The target is the catalytic subunit of molybdopterin synthase from Phycisphaerales.

Target sequence: MEQRTEPILDVAMVDGPVSERDASPRPDDAALFRCGAEAVFLGRTRAERCAELGELEALEYDAHREMAEAALSRIASEEAARCGCGFIGVRHAVGPVRLGEASVLVRVMAGHRAEAFDACRAVIDRLKREAPIWKREVWRRDGETAGSWRHDHALEREMDR

Starting binder sequence: MDLEPNDPVEITIKLPDRTAVIRKYFEKAKVIIRSFREHYDVKEVIITDLETGKTYEVNPQDV

Computed backbone of the complex, before any changes:
Amino acid sequence: MEQRTEPILDVAMVDGPVSERDASPRPDDAALFRCGAEAVFLGRTRAERCAELGELEALEYDAHREMAEAALSRIASEEAARCGCGFIGVRHAVGPVRLGEASVLVRVMAGHRAEAFDACRAVIDRLKREAPIWKREVWRRDGETAGSWRHDHALEREMDR
Amino acid sequence: MDLEPNDPVEITIKLPDRTAVIRKYFEKAKVIIRSFREHYDVKEVIITDLETGKTYEVNPQDV
């Protein structure tokens, strides 16, 4: 096994929801054994009610996939260097993500927890601001489905809570 | 290079102040390298076939 000291970045846009197992480091990456901390963030579609629209049923994501992957790769490179991380993995869904399912995974491995948390948060914040990813809300009221396309930071902040 | 589009690769991109190691399927490798070249001063690119371990040194300007 070749020795490695540089951060490993594992970034992709994927069809459908993501899970906590995605973007897992390979078991034979011996350089990652120096990372004592691992932070994992999952952004999930949560229940919401709106008088006009009913109940939120799903978020539906679209993206310029190649541009999104390139942007996320650059973000991950910069944050791994800034925080001294050994690994950053990112997955983001394209298509429908129903209530309770996850649309985004960020995984960070670092020597200690402060670096892992700092990089994980920074990647999430920059992803929301910089990546060409859009979402549409799919609502259900009285058995009828409706939706609208949004790229809205206020809505993204509500999802992060 | 003896790489197919869906071969898993590891791209090592060397910059003046850091190195980025990125894992992708090969079909995406050129896009990532070009994106880094457009935003950074890329000094060297190495592509490693993750299934065979074979490495390829690539001129960043030829991607």

None of these binders has been made or tested, and all structures and binding effects are computed.

Round 1 introduces Arg18Ile + Arg23Gln into the binder's second strand. The starting design, which is the incumbent, has no reliable placement on the target, so neither arginine has known partners. The pair is a predicted loss for binding. Removing these positive charges leaves the placement unresolved.

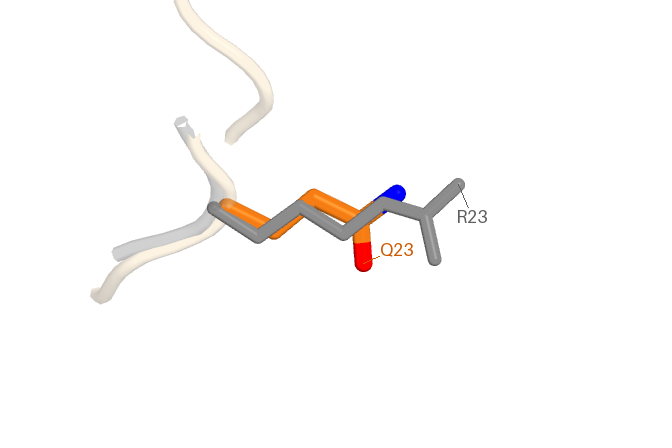
Arg23Gln, with the old binder overlaid on the new pose and no target residue near enough to draw; close-ups show old side chains in gray, new ones in orange and target residues in blue. Dashes in these pictures mark polar contacts in a single prediction; the discussion ignores those that don't recur across predictions.

Round 2 tries Val21Ile + Lys24Asn, on the same strand and likewise without known partners. Once they are introduced, the modelled interaction weakens. No dependable interface emerges to explain why.

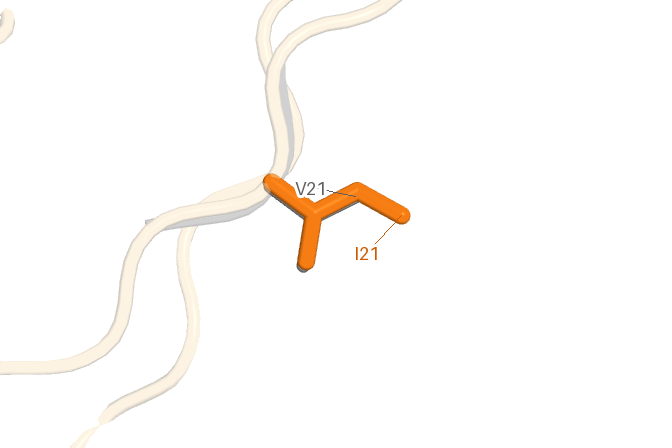
Val21Ile, with the old binder overlaid on the new pose and no target residue within drawing range.

Round 3 combines Glu10Leu + Val21Ile + Phe36Tyr, at unpartnered sites in the first strand, second strand and helix. Against the incumbent, computed binding is judged worse. The larger or greasier side chains yield no trustworthy pose.

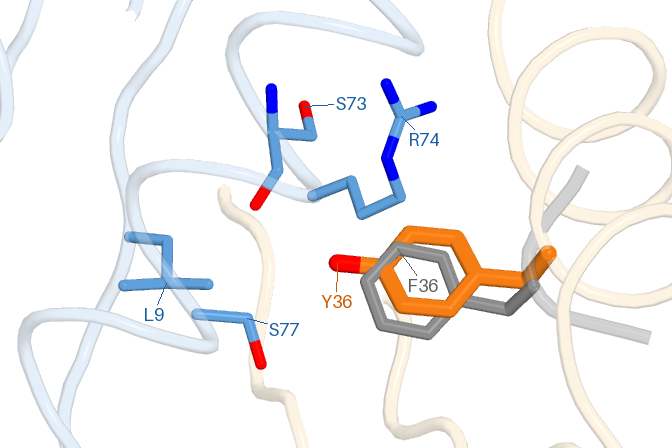
Phe36Tyr with target Leu9, Ser73, Arg74 and Ser77.

Round 4 makes Lys24Arg + Ile32Met, in the second strand and helix, where no contacts are established. The prediction: a worse binder. Both mutations roughly preserve side-chain character, and docking stays uncertain.

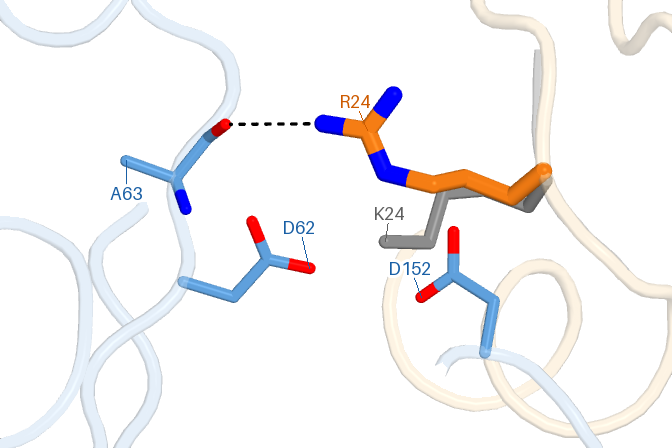
Lys24Arg with target Asp62, Ala63 and Asp152, the old binder overlaid on the new pose.

Round 5 tests Arg18Gln + Ile32Met, again strand and helix sites with no assigned partners. Predicted binding afterwards is weaker. The model offers no firm contacts to interpret.

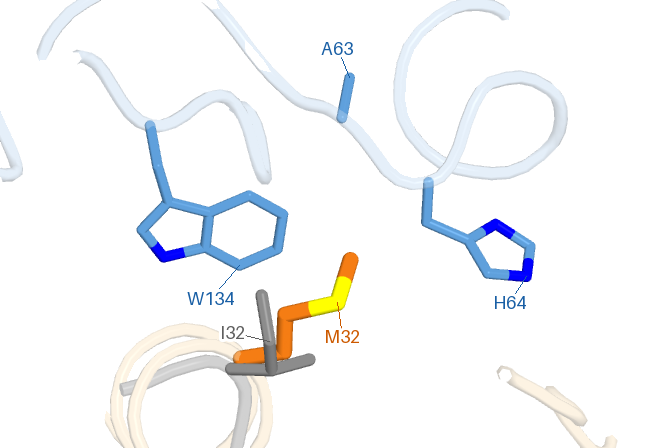
Ile32Met with target Ala63, His64 and Trp134, the old binder overlaid on the new pose.

Round 6 applies Glu10Gln + Lys24Ile + Tyr40Lys to two strand residues and a loop residue, all without defined contacts. The set is a computed loss for binding. Redistributing charge this way does not settle the binder on a site.

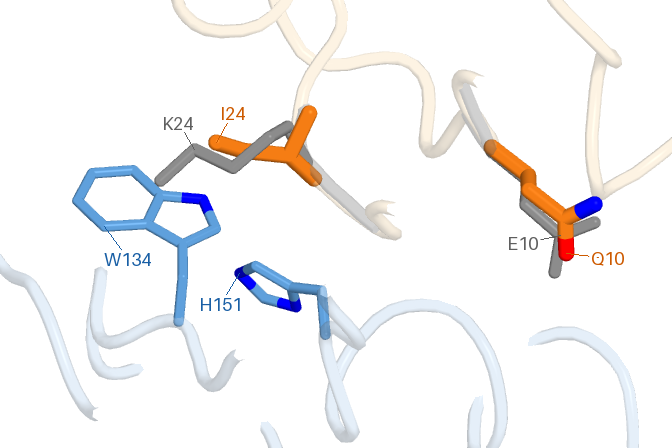
Lys24Ile + Glu10Gln with target Trp134 and His151, the old binder overlaid on the new pose.

Round 7 brings Arg23Met + Ile32Arg + Leu50Met to the second strand, helix and a loop, still with no known partners. The predicted interaction weakens. Trading a strand charge for a helix charge leaves the pose in doubt.

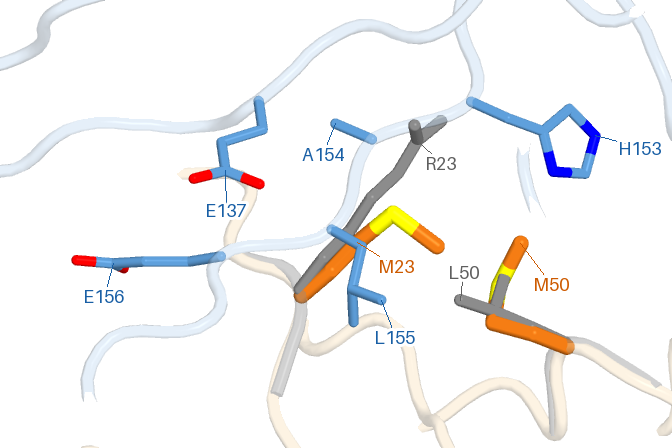
Arg23Met + Leu50Met with target Glu137, His153, Ala154, Leu155 and Glu156, the old binder overlaid on the new pose.

Round 8 makes Ala20Tyr + Arg23Trp + Tyr40Leu, at strand and loop sites lacking established contacts. Modelled binding is judged worse than the incumbent's. The added aromatic rings find no reliable berth.

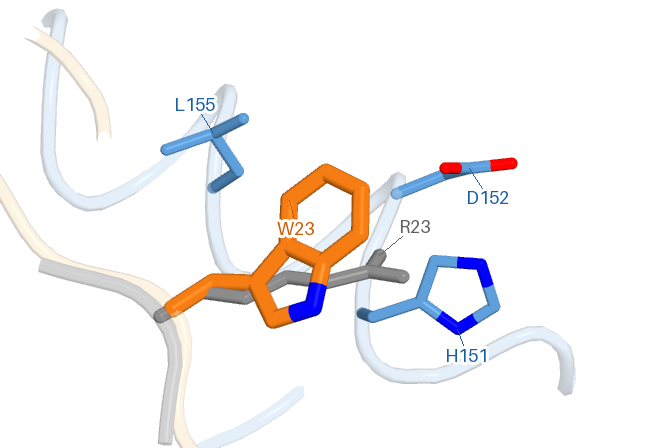
Arg23Trp with target His151, Asp152 and Leu155, the old binder overlaid on the new pose.

Round 9 introduces Lys24Asn + Tyr40Glu + Val45Ala, in the second strand, a loop and the third strand, none with known partners. The prediction: a far better binder, and the new incumbent. A credible interface appears, with the binder's second strand pairing with the target backbone at Leu9 and its helix lying against a target helix. Asn24 hydrogen-bonds to the backbone of target Val11, a job suited to a short amide. Glu40 sits near the like-charged target Glu78, and Ala45 makes no lasting contact. Asn24 may help align the strands, but it did not suffice alongside Val21Ile in round 2, and no single mutation can be credited.

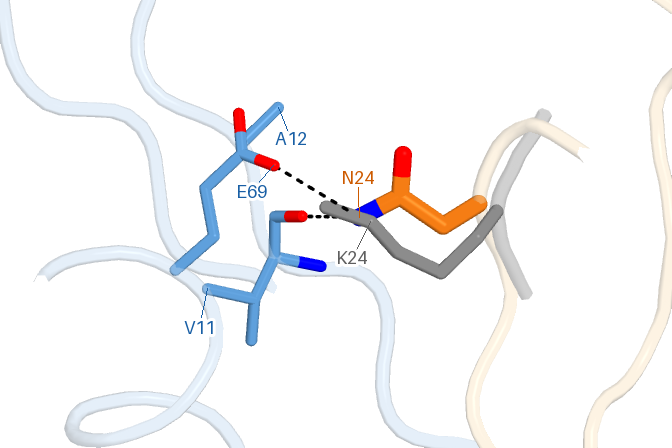
Lys24Asn with target Val11, Ala12 and Glu69.

Round 10 tries Arg18Asn + Arg23Tyr + Phe36Tyr. Arg18 hydrogen-bonds to target Ser77. Arg23 rests on target Ile8, Asp10 and the like-charged Arg26, pairs its backbone with target Leu9 and forms a salt bridge with target Asp29. Phe36 lies against target Ser73, Arg74 and Ser77. Predicted binding afterwards is far weaker, and the pose becomes unreliable. Lost reach at position 18, lost charge at 23 or an extra hydroxyl at 36 could each be responsible.

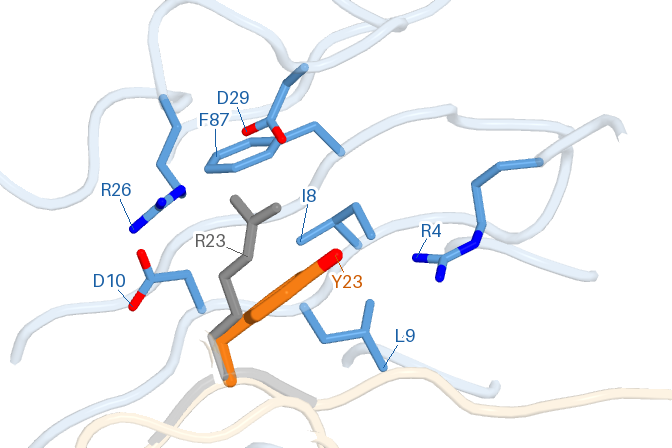
Arg23Tyr with target Arg4, Ile8, Leu9, Asp10, Arg26, Asp29 and Phe87, the variant overlaid on the earlier pose.

Round 11 tests Pro8Leu + Arg18Gln. Pro8, in the first strand, has no stable partner, while Arg18 bonds to target Ser77. The pair is a large predicted loss for binding. Leu8 only grazes target Arg26, and Gln18 brushes target Ser77 and Ala81 without the hydrogen bond. Binder Glu10 also ends up near the like-charged target Asp29. That repulsion and the missing bond plausibly both contribute.

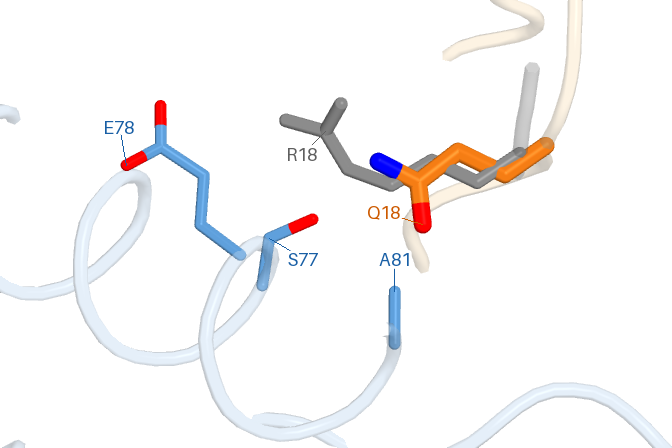
Arg18Gln with target Ser77, Glu78 and Ala81.

Round 12 makes Arg18Asn + Lys28Pro, replacing the partner of target Ser77 and a helix lysine that forms a salt bridge with target Glu69. The modelled interaction weakens sharply, and no dependable pose remains. Proline cannot pair with a glutamate and may distort the helix, although the shortening at position 18 may matter too.

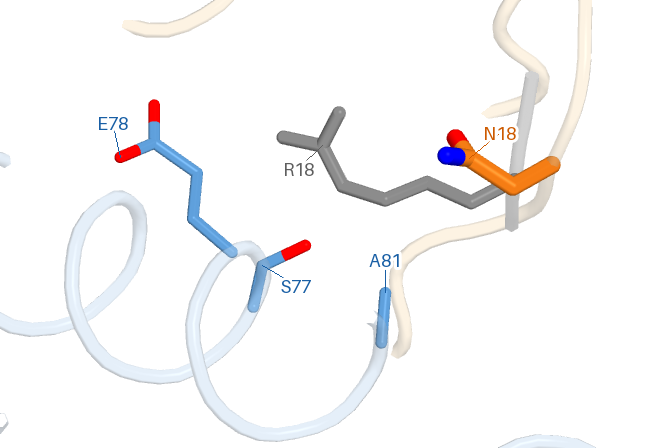
Arg18Asn with target Ser77, Glu78 and Ala81, the variant overlaid on the earlier pose.

Round 13 applies Arg18Thr + Arg23Leu to the arginines that engage target Ser77 and Asp29, respectively. Computed binding is judged far worse than the incumbent's. Docking becomes uncertain, possibly because these shorter, neutral side chains cannot reproduce arginine's long polar reach.

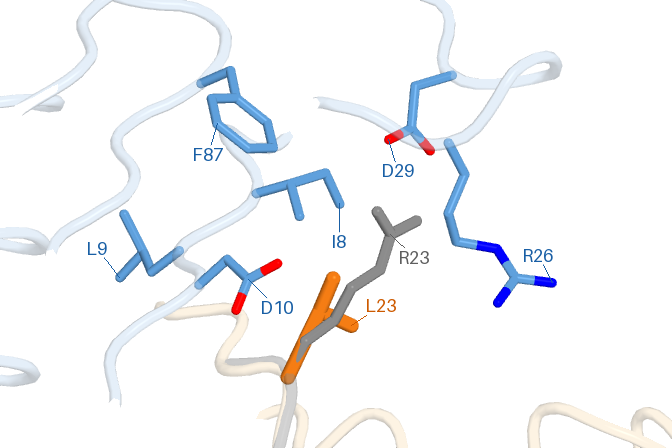
Arg23Leu with target Ile8, Leu9, Asp10, Arg26, Asp29 and Phe87, the variant overlaid on the earlier pose.

Round 14 introduces Ala20Ile + Val21Lys in the pairing strand. Ala20 lightly touches target Leu9 and Ser77, while Val21 sits against target Glu6 and Ile8 and shares a backbone hydrogen bond with target Leu9. The prediction: a much worse binder. Ile20 now leans on target Pro7, and Lys21 keeps valine's contacts while adding a salt bridge to target Glu6 and a backbone bond to target Pro7. However, binder Ile22 loses its packing against target Ser73, and binder His39 its hydrogen bond to target Arg74. The added bulk may shift the binder away from the target helix, outweighing the local gains.

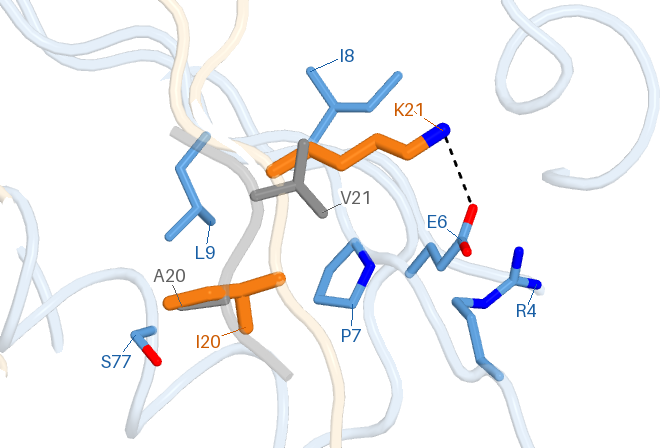
Val21Lys + Ala20Ile with target Arg4, Glu6, Pro7, Ile8, Leu9 and Ser77.

Round 15 tries Glu10Val + Arg18His. Glu10 forms a salt bridge with target Arg4, and Arg18 bonds to target Ser77. Predicted binding afterwards is much weaker. Val10 has no lasting partner, whereas His18 keeps the hydrogen bond and rests on target Ala81. Binder Ser35 gains contact with target Ala70, and binder Arg23 leaves target Asp10. The lost salt bridge is a plausible cause, but so is losing arginine's charge near target Glu78.

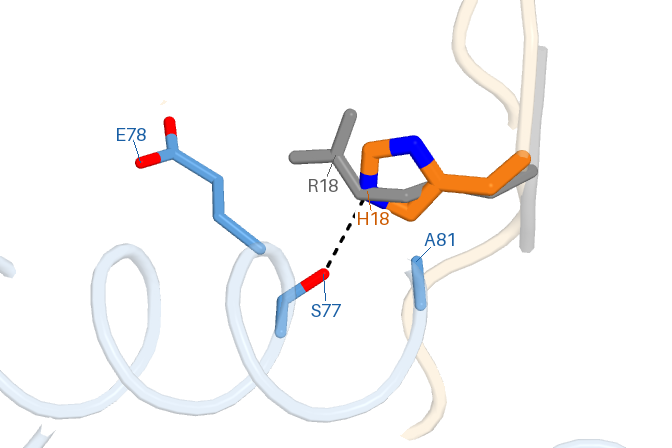
Arg18His with target Ser77, Glu78 and Ala81.

Round 16 combines Arg18Glu + Asn24Gln + Phe36Leu. The old residues respectively bond to target Ser77, bond to the target Val11 backbone and cover target Ser73, Arg74 and Ser77. The set is a heavy computed loss for binding, leaving no reliable pose. Glu18 might repel target Glu78, Gln24 might overshoot the backbone, and Leu36 lacks a flat ring, but these effects cannot be separated.

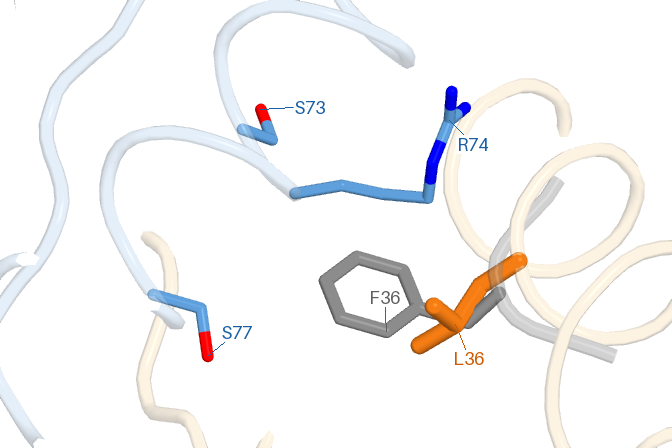
Phe36Leu with target Ser73, Arg74 and Ser77, the variant overlaid on the earlier pose.

Round 17 makes Arg23Ile + Val31Asn. Arg23 spans target Ile8, Leu9, Asp10, Arg26 and Asp29, and Val31, in the helix, rests on target Glu66. The predicted interaction weakens greatly. Ile23 retains the contact with target Ile8 and the backbone pairing but gives up the rest, including the salt bridge. Asn31 hydrogen-bonds to target Glu66, and binder Ile22 again loses target Ser73. The new bond apparently cannot offset the lost packing and charge pairing.

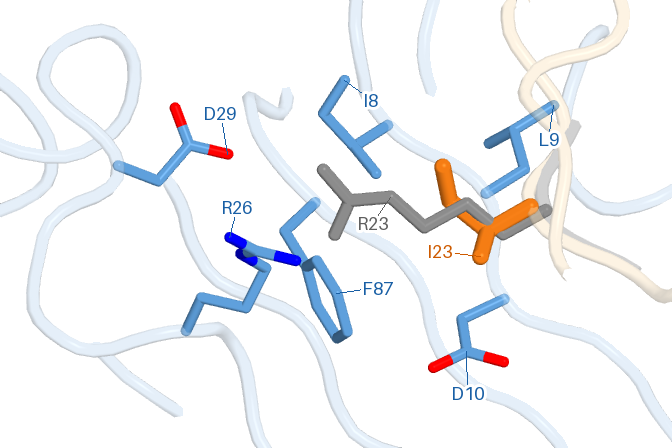
Arg23Ile with target Ile8, Leu9, Asp10, Arg26, Asp29 and Phe87.

Round 18 tests Glu27Asn + Leu50Glu. Glu27, in the helix, has no stable partner, and Leu50, in a loop, just reaches target Arg26. Modelled binding is judged better, and the variant becomes the incumbent. Glu50 forms a salt bridge with target Arg26, while Asn27 skims target Glu66. The charge pair is a likely contributor, though removing a negative charge near the target's glutamates may also help.

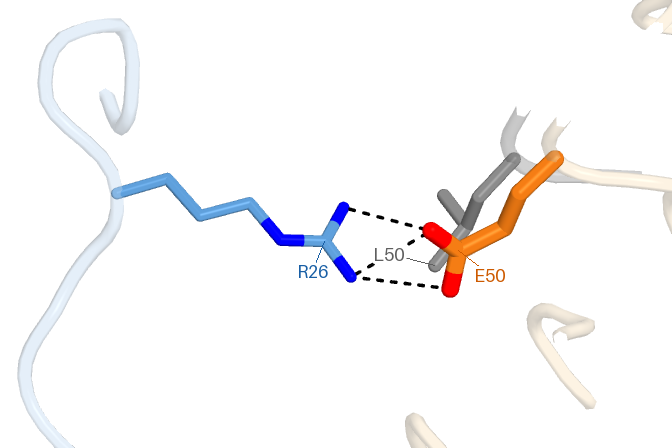
Leu50Glu with target Arg26.

Round 19 introduces Asn24Asp + Phe36Val, changing the partner of the target Val11 backbone and the ring lying on target Ser73, Arg74 and Ser77. The prediction: a far worse binder, with no trustworthy placement. Aspartate lacks asparagine's hydrogen-bond donor and valine covers much less surface than phenylalanine, so either could undo the fit.

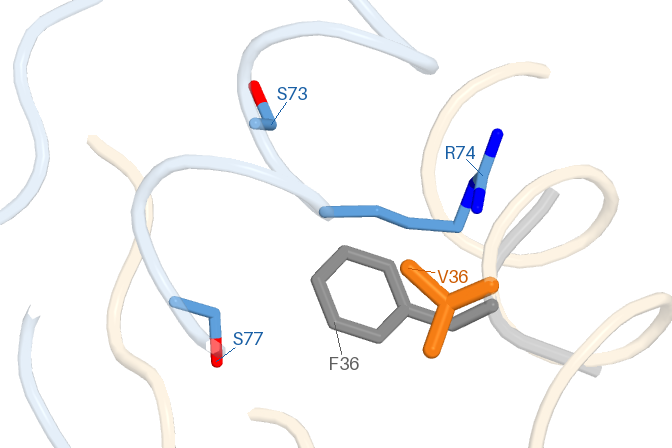
Phe36Val with target Ser73, Arg74 and Ser77, the variant overlaid on the earlier pose.

The best design is that of round 18, carrying Lys24Asn + Glu27Asn + Tyr40Glu + Val45Ala + Leu50Glu. It has a confidently modelled interface and is predicted to bind far better than the start.

Final binder sequence: MDLEPNDPVEITIKLPDRTAVIRNYFNKAKVIIRSFREHEDVKEAIITDEETGKTYEVNPQDV

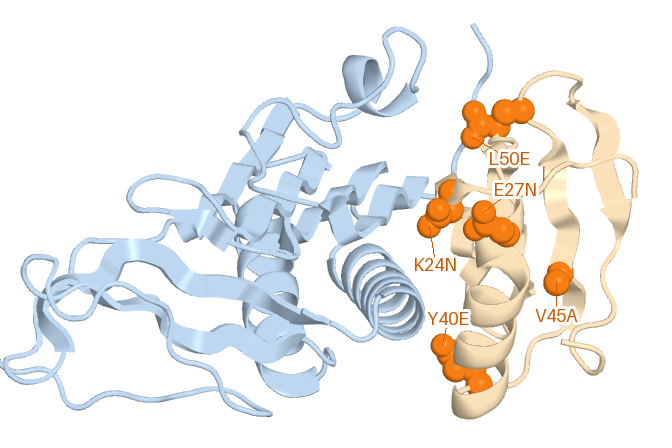
The final complex, with the target in pale blue, the binder in pale orange and side chains that differ from the start as orange spheres.

The predictions favor a binder that pairs a strand with the target's backbone while packing against the neighbouring target helix. Binder Val21 and Arg23 bond to the backbone of target Leu9, and a short amide at position 24 reaches that of target Val11. Against the target helix, the favored binder side chains are a long, positive Arg18 at Ser77, Glu78 and Ala81, an aromatic Phe36 across Ser73, Arg74 and Ser77, and nonpolar Ile22, Val31 and Ile32 at Ser73, Glu66 and Ala70, respectively. Binder Ser35 and His39 supply hydrogen bonds to target Arg74.

Complementary charges complete the preferred surface: binder Glu10 with target Arg4, binder Arg23 with target Asp29, binder Lys28 with target Glu69, and binder Glu50 with target Arg26. Because mutations always came in groups, each preference is an inference. The predictions argue against replacing Arg18, Arg23, Asn24 or Phe36, enlarging positions 20 and 21 together, placing proline at 28, or gaining a local bond at the expense of contact with the target helix.